The binder covers a surface on the Bacteroidota ribosomal protein S18 acetylase RimI made of an acidic loop, the helix that follows it, and neighbouring strands.

Target sequence: MILTQVTPGDLKTLQLLASETFADTYAALNTPENMERYLEEKFNDGQLHRELTDPNSFFYFVSEGDEILGYLKLNTGASQTEPQDPRAVELERIYIRKEHQGRQLGVVLFEKAVEVARELNAPYLWLGVWEENPKAYRFYQRMGLVPFDSHVFKLGDDEQTDILMKMEL

Starting antibody Fv: VH: EVQLQQSGAELVRAGSSVKMSCKASGYTFTVNKINWVKQRPGQGLEWIGYIFTKTGSAKYNEKFKGKTTLTVDKSSSTAYMQLRSLTSEDSAVYFCARRVPSTRGEIKDYWGQGTTLTVSS VL: DIQMTQTTSSLSASLGDRVTISCRASQDAALLVNWYQQKPDGTVKLLIYYTDNLASGVPSRFSGSGSGTDYSLTISNLEQEDIATYFCQQSQGGRWTFGGGTKLEIK

In silico complex, binder last:
Amino acid sequence: MILTQVTPGDLKTLQLLASETFADTYAALNTPENMERYLEEKFNDGQLHRELTDPNSFFYFVSEGDEILGYLKLNTGASQTEPQDPRAVELERIYIRKEHQGRQLGVVLFEKAVEVARELNAPYLWLGVWEENPKAYRFYQRMGLVPFDSHVFKLGDDEQTDILMKMEL
Amino acid sequence: EVQLQQSGAELVRAGSSVKMSCKASGYTFTVNKINWVKQRPGQGLEWIGYIFTKTGSAKYNEKFKGKTTLTVDKSSSTAYMQLRSLTSEDSAVYFCARRVPSTRGEIKDYWGQGTTLTVSS
Amino acid sequence: DIQMTQTTSSLSASLGDRVTISCRASQDAALLVNWYQQKPDGTVKLLIYYTDNLASGVPSRFSGSGSGTDYSLTISNLEQEDIATYFCQQSQGGRWTFGGGTKLEIK
Repeated sequence: MILTQVTPGDLKTLQLLASETFADTYAALNTPENMERYLEEKFNDGQLHRELTDPNSFFYFVSEGDEILGYLKLNTGASQTEPQDPRAVELERIYIRKEHQGRQLGVVLFEKAVEVARELNAPYLWLGVWEENPKAYRFYQRMGLVPFDSHVFKLGDDEQTDILMKMEL
Repeated sequence: EVQLQQSGAELVRAGSSVKMSCKASGYTFTVNKINWVKQRPGQGLEWIGYIFTKTGSAKYNEKFKGKTTLTVDKSSSTAYMQLRSLTSEDSAVYFCARRVPSTRGEIKDYWGQGTTLTVSS
Repeated sequence: DIQMTQTTSSLSASLGDRVTISCRASQDAALLVNWYQQKPDGTVKLLIYYTDNLASGVPSRFSGSGSGTDYSLTISNLEQEDIATYFCQQSQGGRWTFGGGTKLEIK
């Protein structure tokens, strides 16, 4: 398995992967209208290009041969989605294609996130976990993260709660 | 220290309305939601609904739609529950509750002490 | 709505006993099951969240387990302060549904 940093030249590949994995994760939990709106707002060409060219955001693919199995997005500085220490690193997105889940690829991508955070001398790595996703909570708890805060996010017209978790580095 | 301090016991006549309060201290009021729970004498716990304290957006148990209104006042860090058209079935203890991460990296709920409502004919 | 059923409404045990309280969900609760303790004075406290996580300040003699529709709370080495009513609770969709409660008494 190979980890590669995503570049602006990978825009189309990233867009398809991100749209597919987000839909696989959340489609059953949301109305089709909320899903379509979110995909158009968050994964359009312009938005992803801005993210890929942002010096405070980092994307990685995990690949096996010619197949891309999943991706990771990390943020630091002002690109973090919540007010935090500007030196901290946020794990914003970690997604594995549905047919490749259960292969411990989440561990591979998470370990890459920790590696990058340490290279940046971050005091901690943090993320948000939907409060109704105890499987994800348990995964990050096993990885050494602890809860430290919560915040409200919107998906369409719905307000939902994330638990913020962090690992000191 | 996180505390939820609820208003005192109420004795009210059937057919009237009552508004009880849940004052928060020791944390940022707008961070998450406050849940409300009913317990009739000798009975179990029954969820009424919750309110997001940042936006005032509420979700209700269907059984309590039309009976209850949840509101917040951010300036006083206080959540309110109003009950209308009171009957003897509304005689109960009412709790407010919220969940927070602790400073030790664990989850903890905070529950108010409860407000006892007695509805008289 | 997911219904939570605690078929045992009261339970007697001796100090030092190991006690298990069961809870059944009407459909897969997806590990979103919590356990609450209500003391005789009415005080309510979270014991277990997400099936098996101890809440802050809860003694390690409490534990939770389960999956799908079947969940349980275990108290090892029962103490006098454990006299209480125990409720399971699910929170899927942000909506709370409590079991009917199991009252624990000391013989």

Numbering runs sequentially along each chain, not by an antibody scheme. The heavy chain lies over the target strands, around P147 to V152 and E159 to T161, and reaches loop residue E131. The light chain covers target E132 and the helix from P134 to Q141. All structures and effects on binding are a model's predictions, and none has been measured. Each mutant is built on the working design, initially the starting Fv.

With heavy-chain P101L + light-chain G93I in place, predicted binding is far worse than for the working design. The proline rests against target P147, F148 and D149, and the glycine backbone hydrogen-bonds to target E132. The mutant cannot be placed reliably, perhaps because one or both sites lack room for a branched side chain.

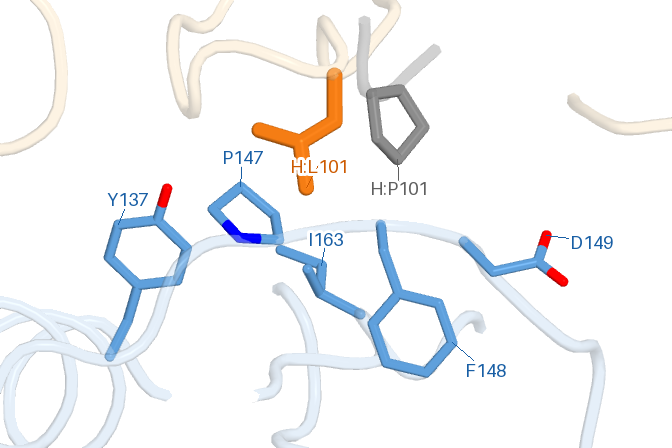
Heavy-chain P101L near target P147, F148 and D149, with the old side chain gray, the new one orange and target residues blue. In every panel, a dashed line is a polar contact in that particular model; some don't hold up in repeat predictions, and the text doesn't count them.

For heavy-chain S102Y + light-chain N53P, predicted affinity drops sharply. The serine only grazes target P147, while the asparagine hydrogen-bonds to target Q141. No dependable binding mode emerges; proline cannot supply that bond and may distort CDR-L2.

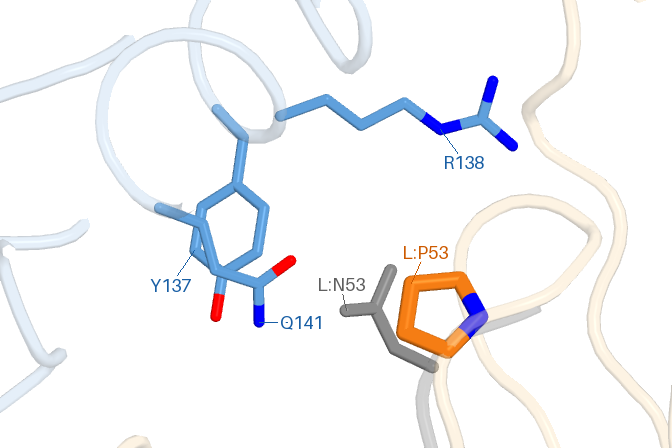
Light-chain N53P beside target Y137, R138 and Q141.

Next to the working design, light-chain D52Y + N53L is expected to bind far worse. It removes both the carboxylate that pairs with target R138 and the amide that bonds to target Q141. Losing these polar anchors plausibly explains why no convincing complex forms.

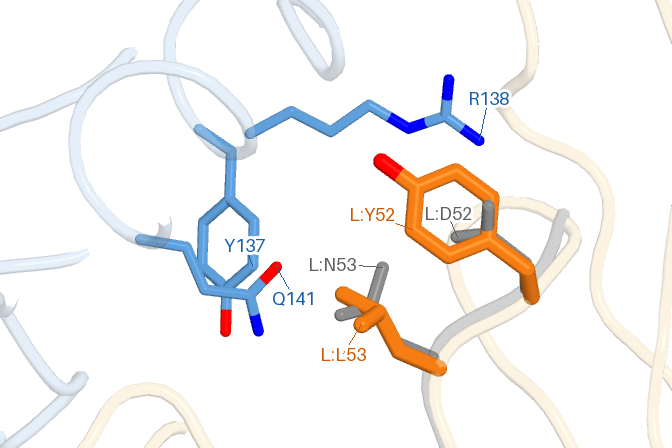
Light-chain D52Y + N53L, overlaid on the earlier pose, with target R138 and Q141.

The computed effect of heavy-chain I107V + light-chain L32G is strongly negative. The isoleucine sits against target P147, and the leucine against target E132 and P134. Both replacements are smaller, so lost packing is a likely cause, though the mutant's placement is uncertain.

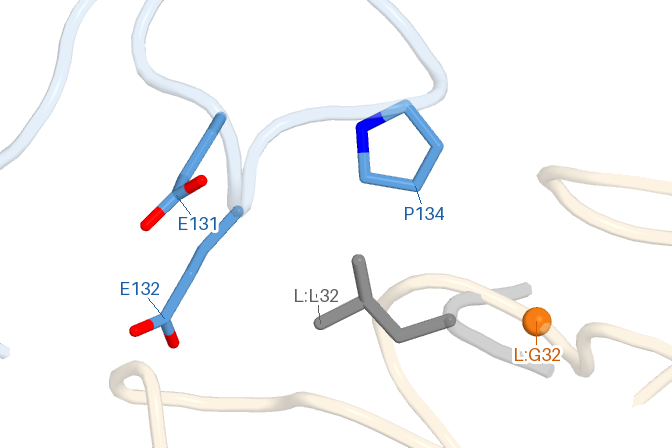
Light-chain L32G, overlaid on the earlier pose, with target E132 and P134.

With light-chain L31I + G93Y, the modelled hold on the target is weaker. Position 31 still touches target P134 and R138, and the backbone at 93 still bonds to target E132, so the contacts do not explain the loss.

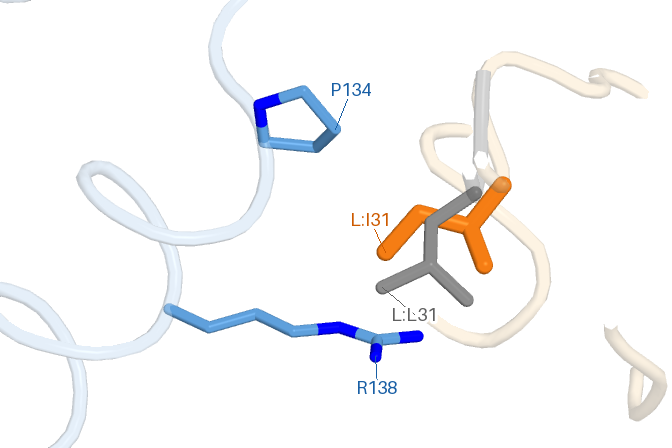
Light-chain L31I beside target P134 and R138.

Predicted affinity goes down for light-chain D52K + N53D. The salt bridge to target R138 moves from position 52 to 53, the bond to target Q141 disappears, and the new lysine brings a probably repulsive charge near R138. Light-chain Y50 also trades packing against target I163 for E131.

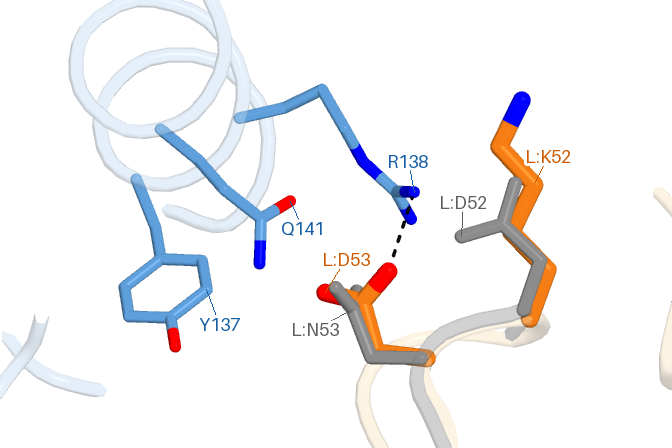
Light-chain D52K + N53D with target Y137, R138 and Q141.

Compared with the working design, heavy-chain V31K + K33Q is predicted to bind far worse. The valine touches target S150, while the original lysine forms a salt bridge with target E131 and a hydrogen bond with T161. Neutral glutamine cannot keep that charge pair, which may be why the mutant finds no clear orientation.

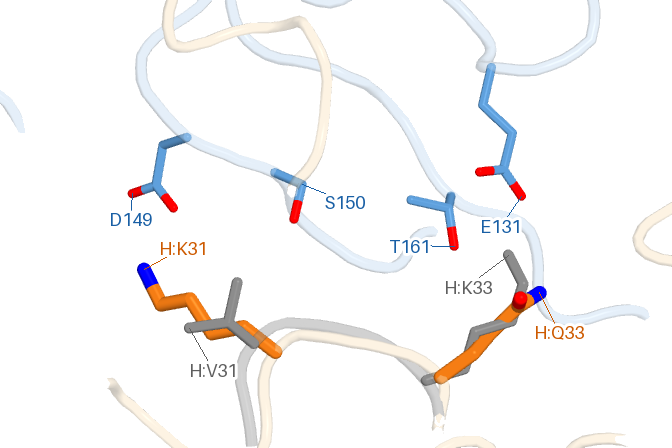
Heavy-chain V31K + K33Q, overlaid on the earlier pose, with target E131, D149, S150 and T161.

The computed outcome of heavy-chain V31K + K33R is positive for binding. The lysine at 31 packs and pairs with target D149, arginine keeps both links to target E131 and T161, and light-chain L31 gains contact with target K135. Only position 33 differs from the previous mutant, suggesting that its positive charge matters, although the gain over the working design cannot be assigned to either mutation alone. Both are carried forward.

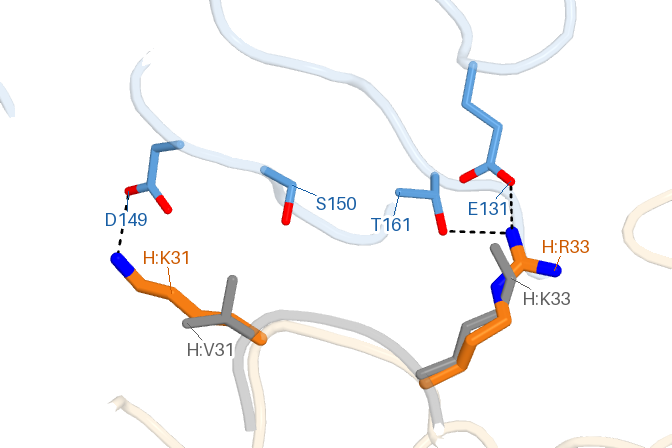
Heavy-chain V31K + K33R with target E131, D149, S150 and T161.

With light-chain L31I + D52E in place, predicted engagement is far poorer. The leucine lies against target P134 and K135, and the aspartate pairs with target R138. Both mutations conserve chemistry, yet no reliable complex results, hinting that shape and reach matter along this helix.

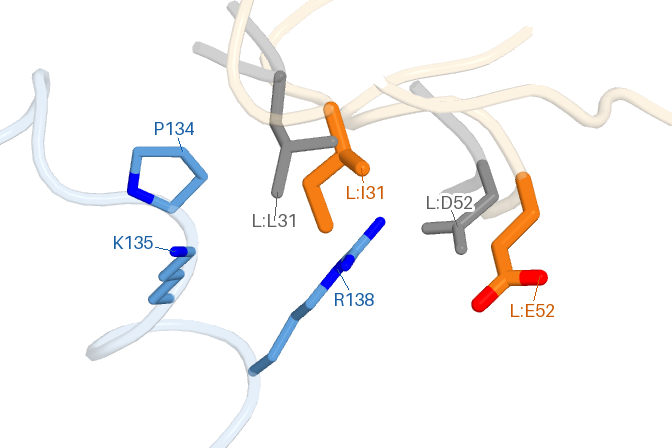
Light-chain L31I + D52E, overlaid on the earlier pose, with target P134, K135 and R138.

For heavy-chain E106P + I107E, expected affinity falls steeply. The original glutamate brushes target P147 and the isoleucine packs against it, but neither replacement keeps a stable contact. The binder shifts, heavy-chain P101 loses target P147 and F148, and heavy-chain N32 loses its bond to target S150. A charge may suit this nonpolar patch poorly, or proline may reshape CDR-H3.

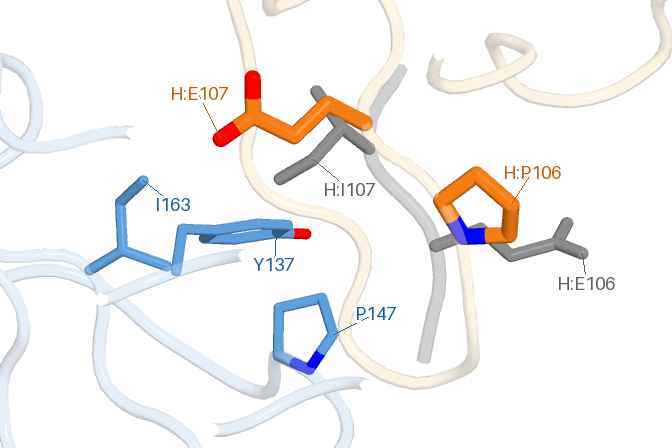
Heavy-chain E106P + I107E with target Y137, P147 and I163.

Against the working design, heavy-chain G105F + I107H is modelled as a weaker binder. Histidine exchanges the packing at target P147 for a hydrogen bond to Y137, while phenylalanine, like the glycine, only skims target V146. Heavy-chain P101 gains target I163 but loses F148 and D149, so the new bond apparently does not repay the disturbed packing.

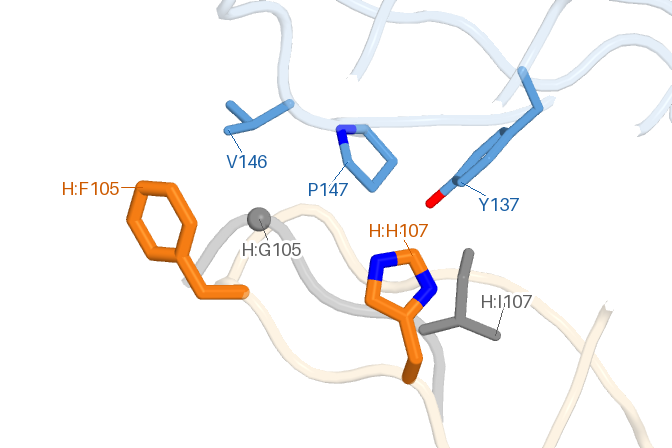
Heavy-chain G105F + I107H with target Y137, V146 and P147.

The computed result for heavy-chain T55N + P101Y is strongly unfavorable. The threonine hydrogen-bonds to target E159, and the proline lies along target P147 to D149. As with leucine at 101, the complex is left unresolved, consistent with a need for compact proline, though neither replacement is tested alone.

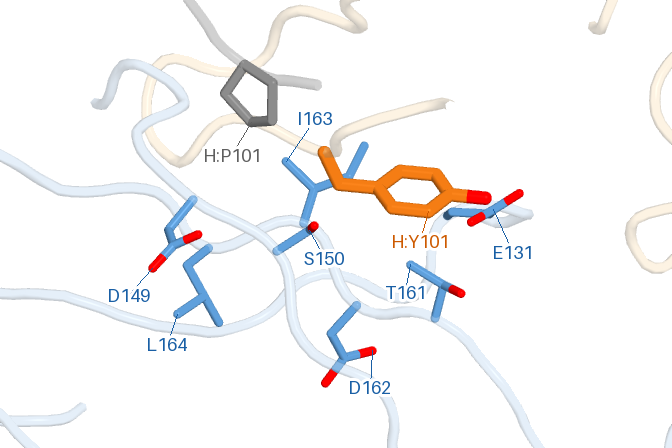
Heavy-chain P101Y, overlaid on the earlier pose, with target D149, S150, T161 and I163.

With heavy-chain F52M + light-chain Y50R, the target is predicted to be held far less well. The phenylalanine covers target V152 and E159; the tyrosine covers target P134, Y137 and I163 and bonds to the E131 backbone. No trustworthy arrangement remains, possibly because flexible side chains cannot replace these broad rings.

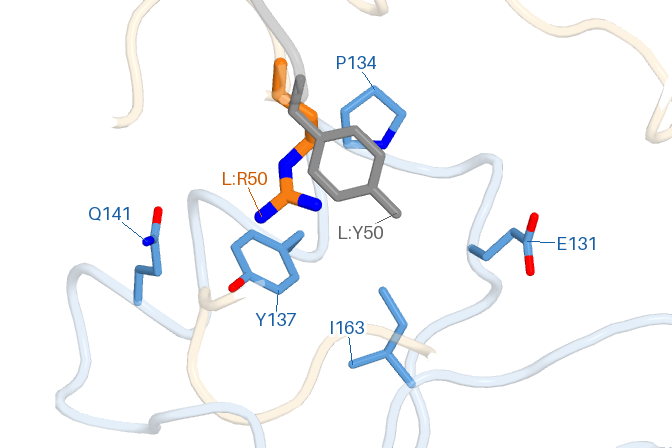
Light-chain Y50R, overlaid on the earlier pose, with target E131, P134, Y137 and I163.

Predicted affinity goes up for light-chain T51V + S91R. Before and after, these positions scarcely reach target R138 and E132, respectively, so the effect is probably indirect. The light-chain Y50 backbone gains a bond to target R138, and heavy-chain T55 and P101 gain packing against target E159 and S150, while heavy-chain N32 loses its bond to S150. Arginine may also complement the acidic loop from a distance. Both mutations join the working design.

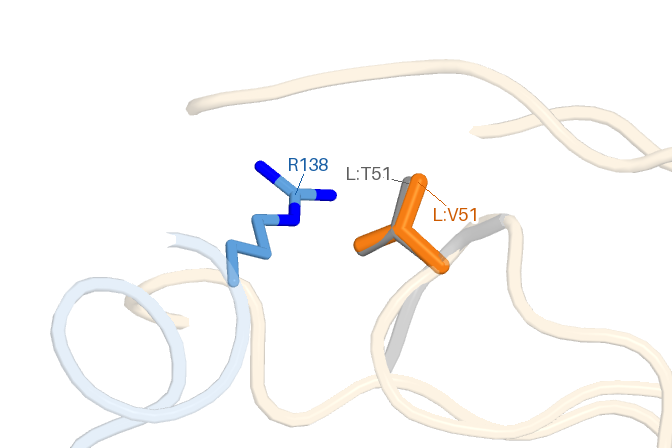
Light-chain T51V beside target R138.

The best design combines heavy-chain V31K + K33R with light-chain T51V + S91R. It is predicted to bind far better than the start, with a confidently modelled interface.

Final sequence: VH: EVQLQQSGAELVRAGSSVKMSCKASGYTFTKNRINWVKQRPGQGLEWIGYIFTKTGSAKYNEKFKGKTTLTVDKSSSTAYMQLRSLTSEDSAVYFCARRVPSTRGEIKDYWGQGTTLTVSS VL: DIQMTQTTSSLSASLGDRVTISCRASQDAALLVNWYQQKPDGTVKLLIYYVDNLASGVPSRFSGSGSGTDYSLTISNLEQEDIATYFCQQRQGGRWTFGGGTKLEIK

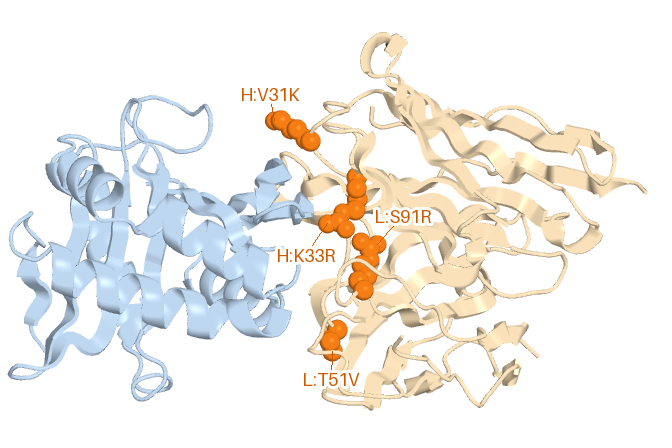
The final complex, with the target pale blue, the binder pale orange and side chains that differ from the start as orange spheres.

The predictions favor matched charges on this target: positive side chains at heavy-chain 31 and 33 for target D149 and E131, and aspartate at light-chain 52 for target R138. Hydrogen bonds come from light-chain N53 to target Q141, the light-chain G93 and G94 backbones to target E132, and heavy-chain T55 and S57 to target E159. For packing, they favor proline and isoleucine at heavy-chain 101 and 107 over target P147, leucines at light-chain 31 and 32 around target P134, and aromatic rings at heavy-chain 52 and light-chain 50.

Because the mutations come in pairs, these individual preferences remain inferences. The predictions argue against neutralizing heavy-chain 33, enlarging heavy-chain 101, making heavy-chain 107 polar, or placing a positive charge beside target R138, and even conservative swaps along the target helix deserve caution.